User: A phenylalanine on a target helix, just past a pair of loop prolines, marks the site I am looking at. The target is a Halobacterial output domain-containing protein from Halobacteria, and the design is a 73-residue minibinder.

Target sequence: MGQSLAVDTDEVHERIVTGVATLEGIDPLSLPPLFEAVDPDALAAIFATTESGERRAGRIGFSYADHEITVEFDQCGDPVVTID

Starting design: SSEREEKIKRQLMREFGYSEEEAEFVAWFLDRPSGYFSEELLRQIENGTYPRRLWEFIALEGLAIYRLLKRQQ

How do they meet?

Expert: All structures and binding effects here are computed predictions, not measurements. That phenylalanine is the target's Phe35, surrounded by the binder's Phe37, Leu41, Phe57 and Ile58. The binder's fourth helix supplies most contacts, running from target Asp41 past His13 and Val17 to Pro28. Its second helix and the following loop meet the target around Leu29. Each step is compared with the baseline, the best design so far.

User: What does Ile58 to Pro do in the binder's fourth helix?

Expert: It underperforms in silico. Ile58 rests against target Phe35, whereas the variant cannot be placed reliably. Proline lacks the backbone NH that helical hydrogen bonding uses, so it probably distorts the helix.

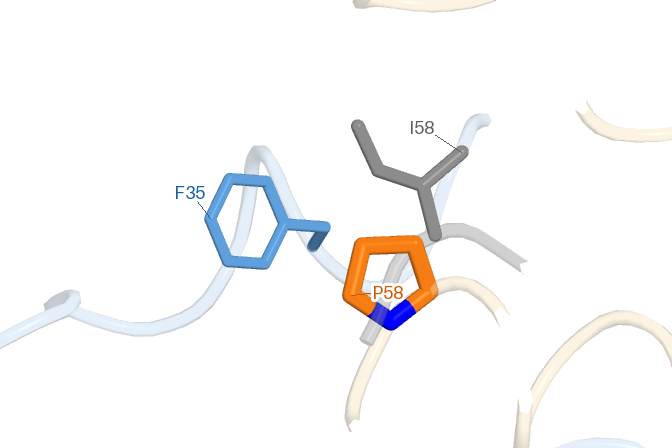
Ile58 to Pro beside target Phe35, with the old side chain gray, the new one orange and target residues blue. In every panel, a dashed line is a polar contact in that particular model; the text counts only contacts that most of the models share.

User: And Leu60 to Ala, in the same helix?

Expert: The prediction is level with the baseline, so Leu60 stays. Both side chains touch target His13, suggesting that leucine's extra bulk adds little.

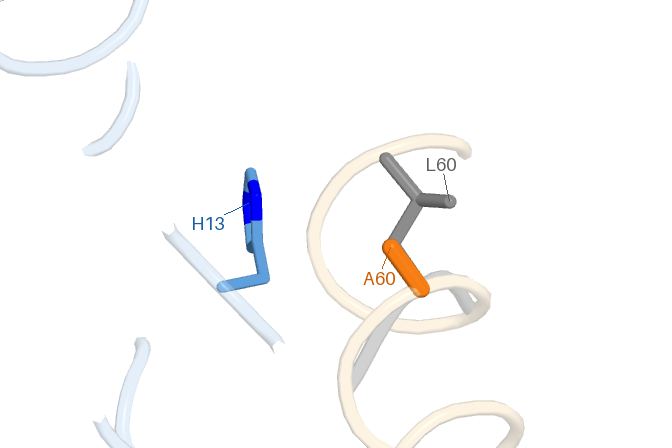
Leu60 to Ala beside target His13.

User: What about Phe57 to Leu, a turn earlier?

Expert: In silico, this underperforms. The ring sits among target His13, Leu34, Phe35, Pro40 and Leu43, while leucine meets only Ala44. A smaller, branched side chain apparently cannot fill this largely hydrophobic pocket.

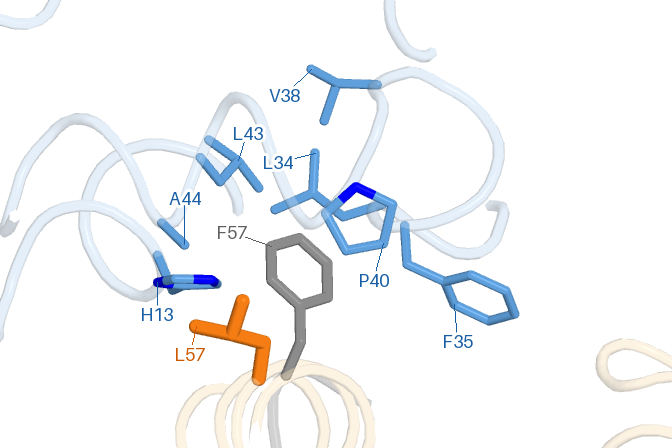
Phe57 to Leu among target His13, Leu34, Phe35, Pro40, Leu43 and Ala44.

User: How does Arg53 to Thr fare, earlier still in that helix?

Expert: It ranks about the same and is not kept. A salt bridge to target Asp41 becomes a hydrogen bond, so the charge seems dispensable. Nearby contacts shuffle, with binder Leu54 reaching target Phe35 as binder Leu41 leaves it.

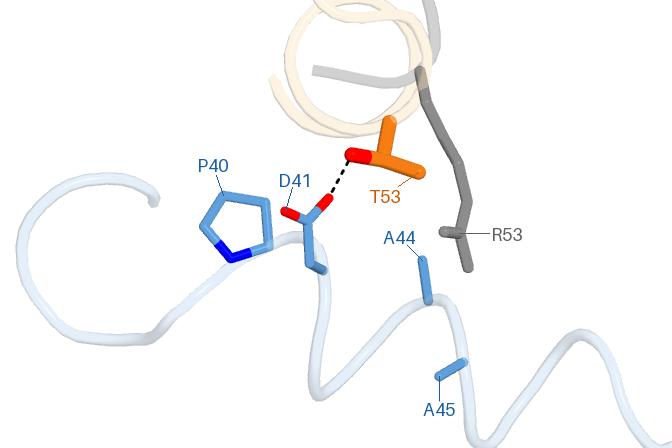
Arg53 to Thr near target Pro40, Asp41 and Ala44.

User: And Phe37 to Trp, in the binder's loop?

Expert: The computed result hardly moves, and Phe37 stays. The larger ring keeps target Phe35 and adds Pro33. However, binder Tyr36 loses its hydrogen bond to the target's Ser30 backbone and binder Leu41 leaves Phe35, so gains and losses may cancel.

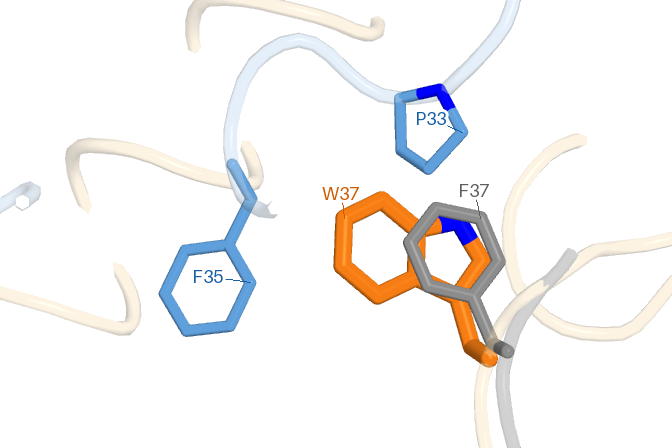
Phe37 to Trp beside target Pro33 and Phe35.

User: What happens with Arg32 to Pro, in that loop?

Expert: The variant underperforms in silico. Arg32 hydrogen-bonds to the backbone of target Leu29, and with proline no dependable arrangement of the complex emerges. Proline cannot donate that bond and may also force an unsuitable loop shape.

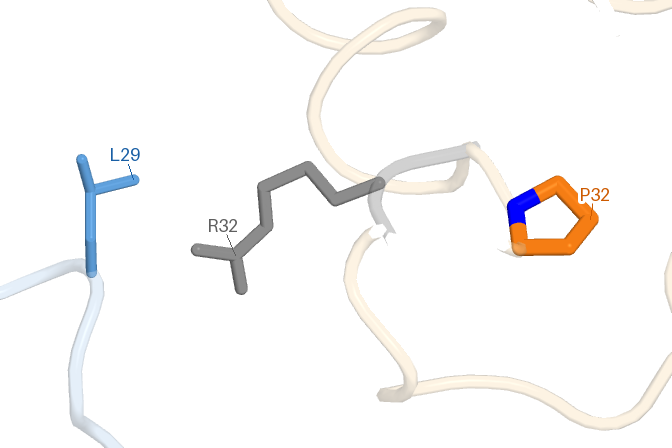
Arg32 to Pro near target Leu29, with the variant laid onto the baseline's pose.

User: What about Phe37 to Met?

Expert: It outperforms the baseline in silico and is carried forward. Methionine touches target Phe35 as phenylalanine does, while binder Tyr36 loses its bond to the target's Ser30 backbone. The contacts do not explain the gain, though a flexible chain may settle against the ring more easily.

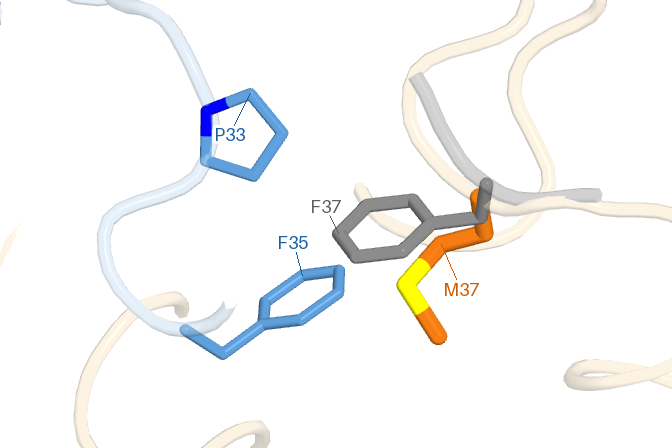
Phe37 to Met beside target Pro33 and Phe35.

User: Back in the fourth helix, what does Ile65 to Asn do?

Expert: It underperforms by a wide margin in silico. Ile65 lies against target Val17 and Pro28, and the variant has no trustworthy placement. That nonpolar patch probably offers an amide nothing to replace its hydrogen bonds with water.

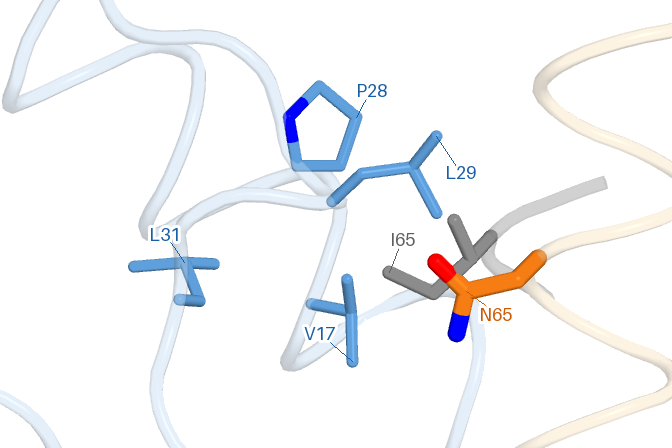
Ile65 to Asn near target Val17, Pro28, Leu29 and Leu31.

User: And Leu54 to Lys, in the same helix?

Expert: The two roughly tie, so Leu54 remains. Either residue contacts target Pro40 and Asp41. Lysine's hydrocarbon stem plausibly stands in for leucine, and no salt bridge appears despite the nearby acid.

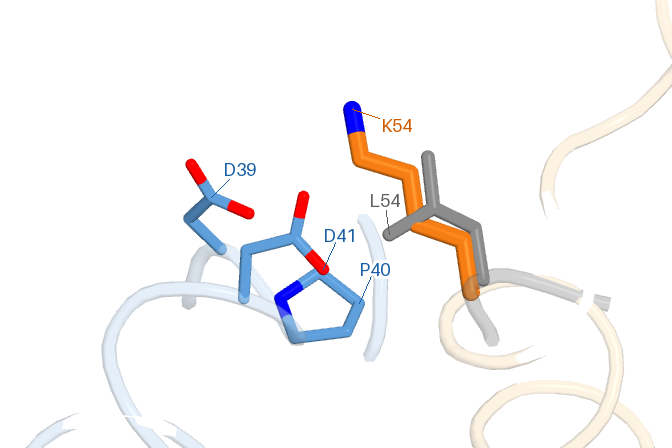
Leu54 to Lys near target Asp39, Pro40 and Asp41.

User: How about Arg32 to Met, in the loop?

Expert: This step underperforms in silico. The bond to the target's Leu29 backbone goes, and methionine finds no lasting partner. Binder Trp28, Leu41 and Ile65 also lose touch with target Leu29, Phe35 and Val17, respectively. Since both proline and methionine fall short, arginine's hydrogen bond likely helps seat the binder.

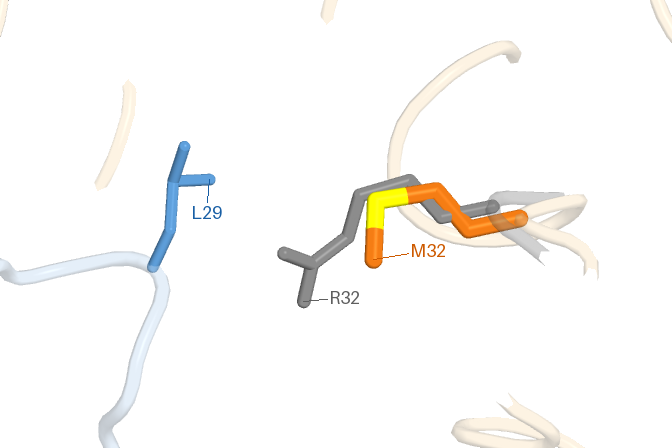
Arg32 to Met beside target Leu29.

User: What does Leu68 to Glu do, late in the fourth helix?

Expert: It makes little predicted difference and is not adopted. Glutamate keeps leucine's contacts with target Thr18 and Pro28, reaches Val17 and hydrogen-bonds to Thr18, while binder Gln72 settles against Pro28. The cost of partly burying a charge may offset these additions.

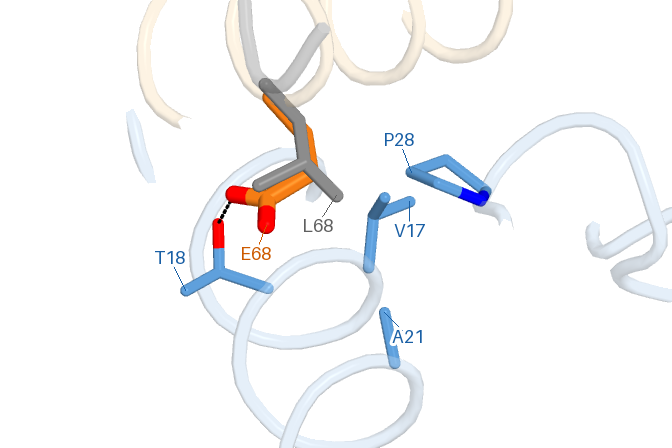
Leu68 to Glu among target Val17, Thr18, Ala21 and Pro28.

User: And Leu60 to Pro?

Expert: In silico it underperforms severely. Leucine touches target His13, but the proline variant has no well-defined position on the target. Because alanine is tolerated here, a disrupted helix is a likelier cause than the missing leucine.

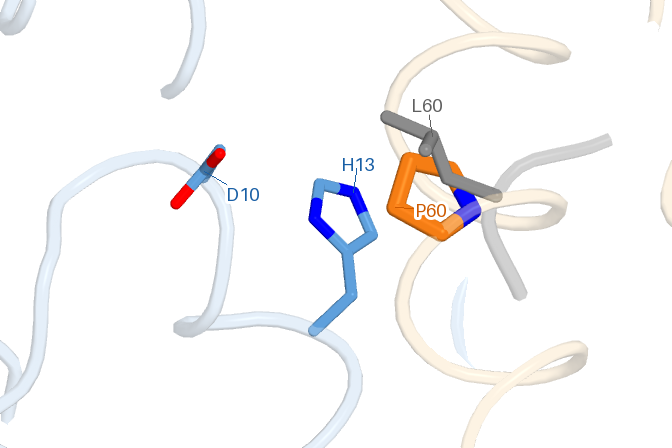
Leu60 to Pro near target Asp10 and His13, with the variant laid onto the baseline's pose.

User: What about Gln72 to Met, at that helix's end?

Expert: It comes out even, leaving Gln72 in place. Glutamine only grazes target Pro28, and methionine makes fuller contact. So near the binder's terminus, that contact may be too mobile to matter.

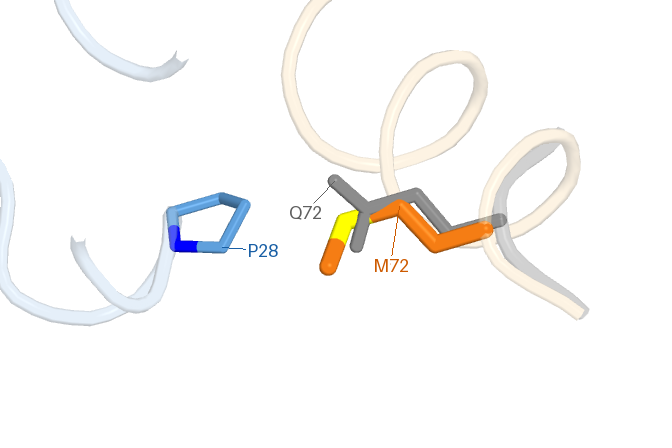
Gln72 to Met beside target Pro28.

User: How does Leu68 to Phe fare?

Expert: Phenylalanine underperforms leucine in silico. It retains target Thr18 and Pro28 and adds Ala21, but binder Leu69 loses target Leu29. Given that the slimmer glutamate is tolerated, the rigid ring may be nudging this end of the helix out of position.

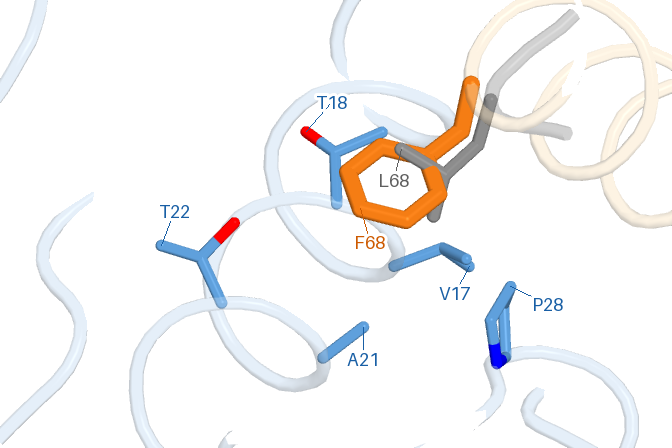
Leu68 to Phe among target Val17, Thr18, Ala21, Thr22 and Pro28.

User: And Ala64 to Ile, a turn earlier?

Expert: This edit outperforms in silico and joins Met37 in the baseline. Alanine meets target Glu14 and Val17, and isoleucine extends to His13 too, probably filling spare room against that target helix. Binder Glu61 gains a hydrogen bond to His13 while losing one it has in the baseline to the target's Phe35 backbone. Binder Gln72 picks up target Pro28, and binder Ile65 gives up Val17.

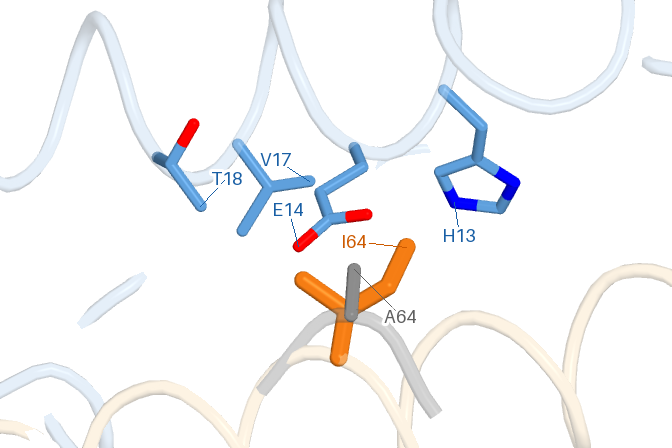
Ala64 to Ile against target His13, Glu14, Val17 and Thr18.

User: What does Trp28 to Phe do in the binder's second helix?

Expert: The ranking is essentially unchanged, and Trp28 stays. Tryptophan leans on target Leu29, whereas phenylalanine has no consistent contact, which suggests that this interaction contributes little.

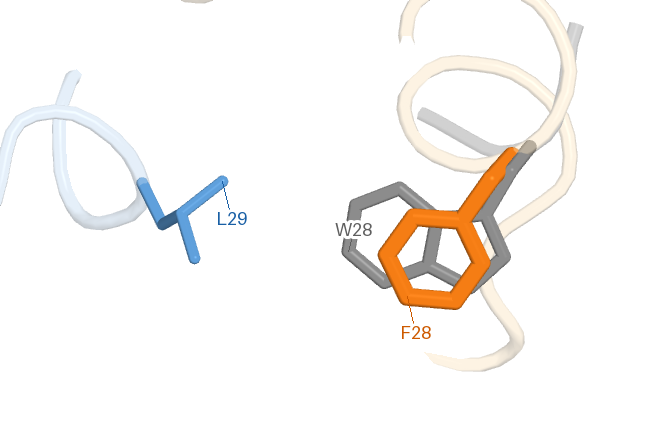
Trp28 to Phe beside target Leu29.

User: What about Glu61 to Gln, midway along the fourth helix?

Expert: Glutamine outperforms in silico and enters the baseline. It keeps glutamate's contact with target Pro33 and hydrogen bond to the Leu34 backbone. It drops the His13 bond and the packing against Leu34, but touches Val17 and bonds to the target's Tyr64 and Pro32 backbone. Binder Gln72 meanwhile leaves target Pro28.

Unlike charged glutamate, glutamine can donate hydrogen bonds as well as accept them. That likely suits the Pro32 carbonyl, and a neutral group is also easier to bury.

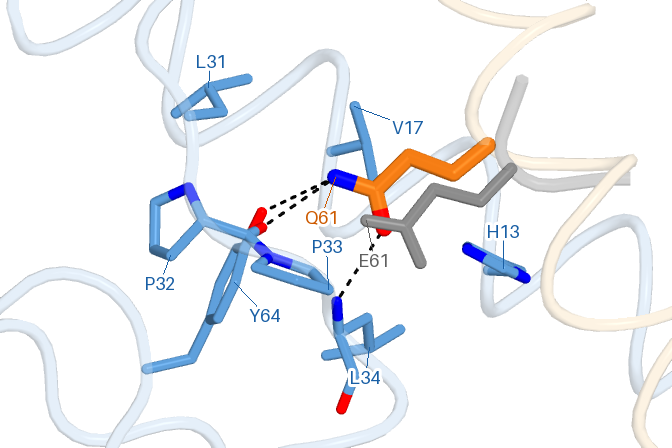
Glu61 to Gln among target His13, Val17, Pro32, Pro33, Leu34 and Tyr64.

User: And Phe25 to Val, in the second helix?

Expert: It underperforms heavily in silico. Phe25 only brushes target Leu29, and valine holds no stable contact. Binder Leu54 shifts from target Pro40 to Phe35, which binder Leu41 leaves. These changes hardly explain so large a drop, but the ring may support the binder's own fold.

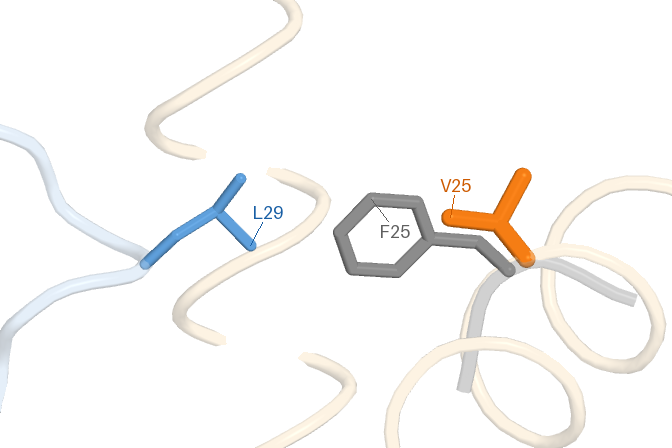
Phe25 to Val near target Leu29.

User: Which design ranks best overall?

Expert: The one combining Phe37 to Met, Ala64 to Ile and Glu61 to Gln. It far outperforms the start in silico, and its interface is predicted with confidence.

Final design: SSEREEKIKRQLMREFGYSEEEAEFVAWFLDRPSGYMSEELLRQIENGTYPRRLWEFIALQGLIIYRLLKRQQ

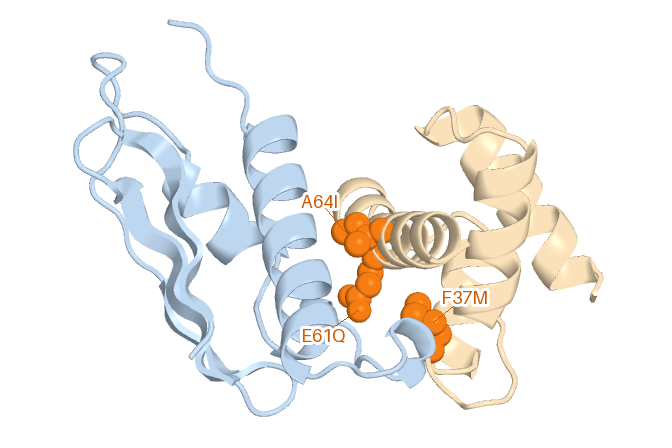
The whole final complex, with the target pale blue, the binder pale orange and side chains that differ from the start as orange spheres.

User: So what does this target want from a binder?

Expert: The predictions favor an unbroken helix with a mostly hydrophobic face. It carries an aromatic Phe57 for the pocket beside target Phe35, Ile58 against that same ring, Ile64 against target His13, Glu14 and Val17, and a nonpolar Ile65 on target Pro28. Amid these, a neutral amide at binder position 61 suits the target's backbone and Tyr64. In the binder's loop, they favor Arg32 bonding to the target's Leu29 backbone and a flexible Met37 on target Phe35.

Binder positions 28, 53, 54 and 72 tolerate the replacements tried, as 60 does alanine and 68 does glutamate. The predictions argue against proline at 58 or 60, proline or methionine at 32, a polar amide at 65, a bulky ring at 68, and shrinking either Phe57 or Phe25, even though the latter scarcely meets the target.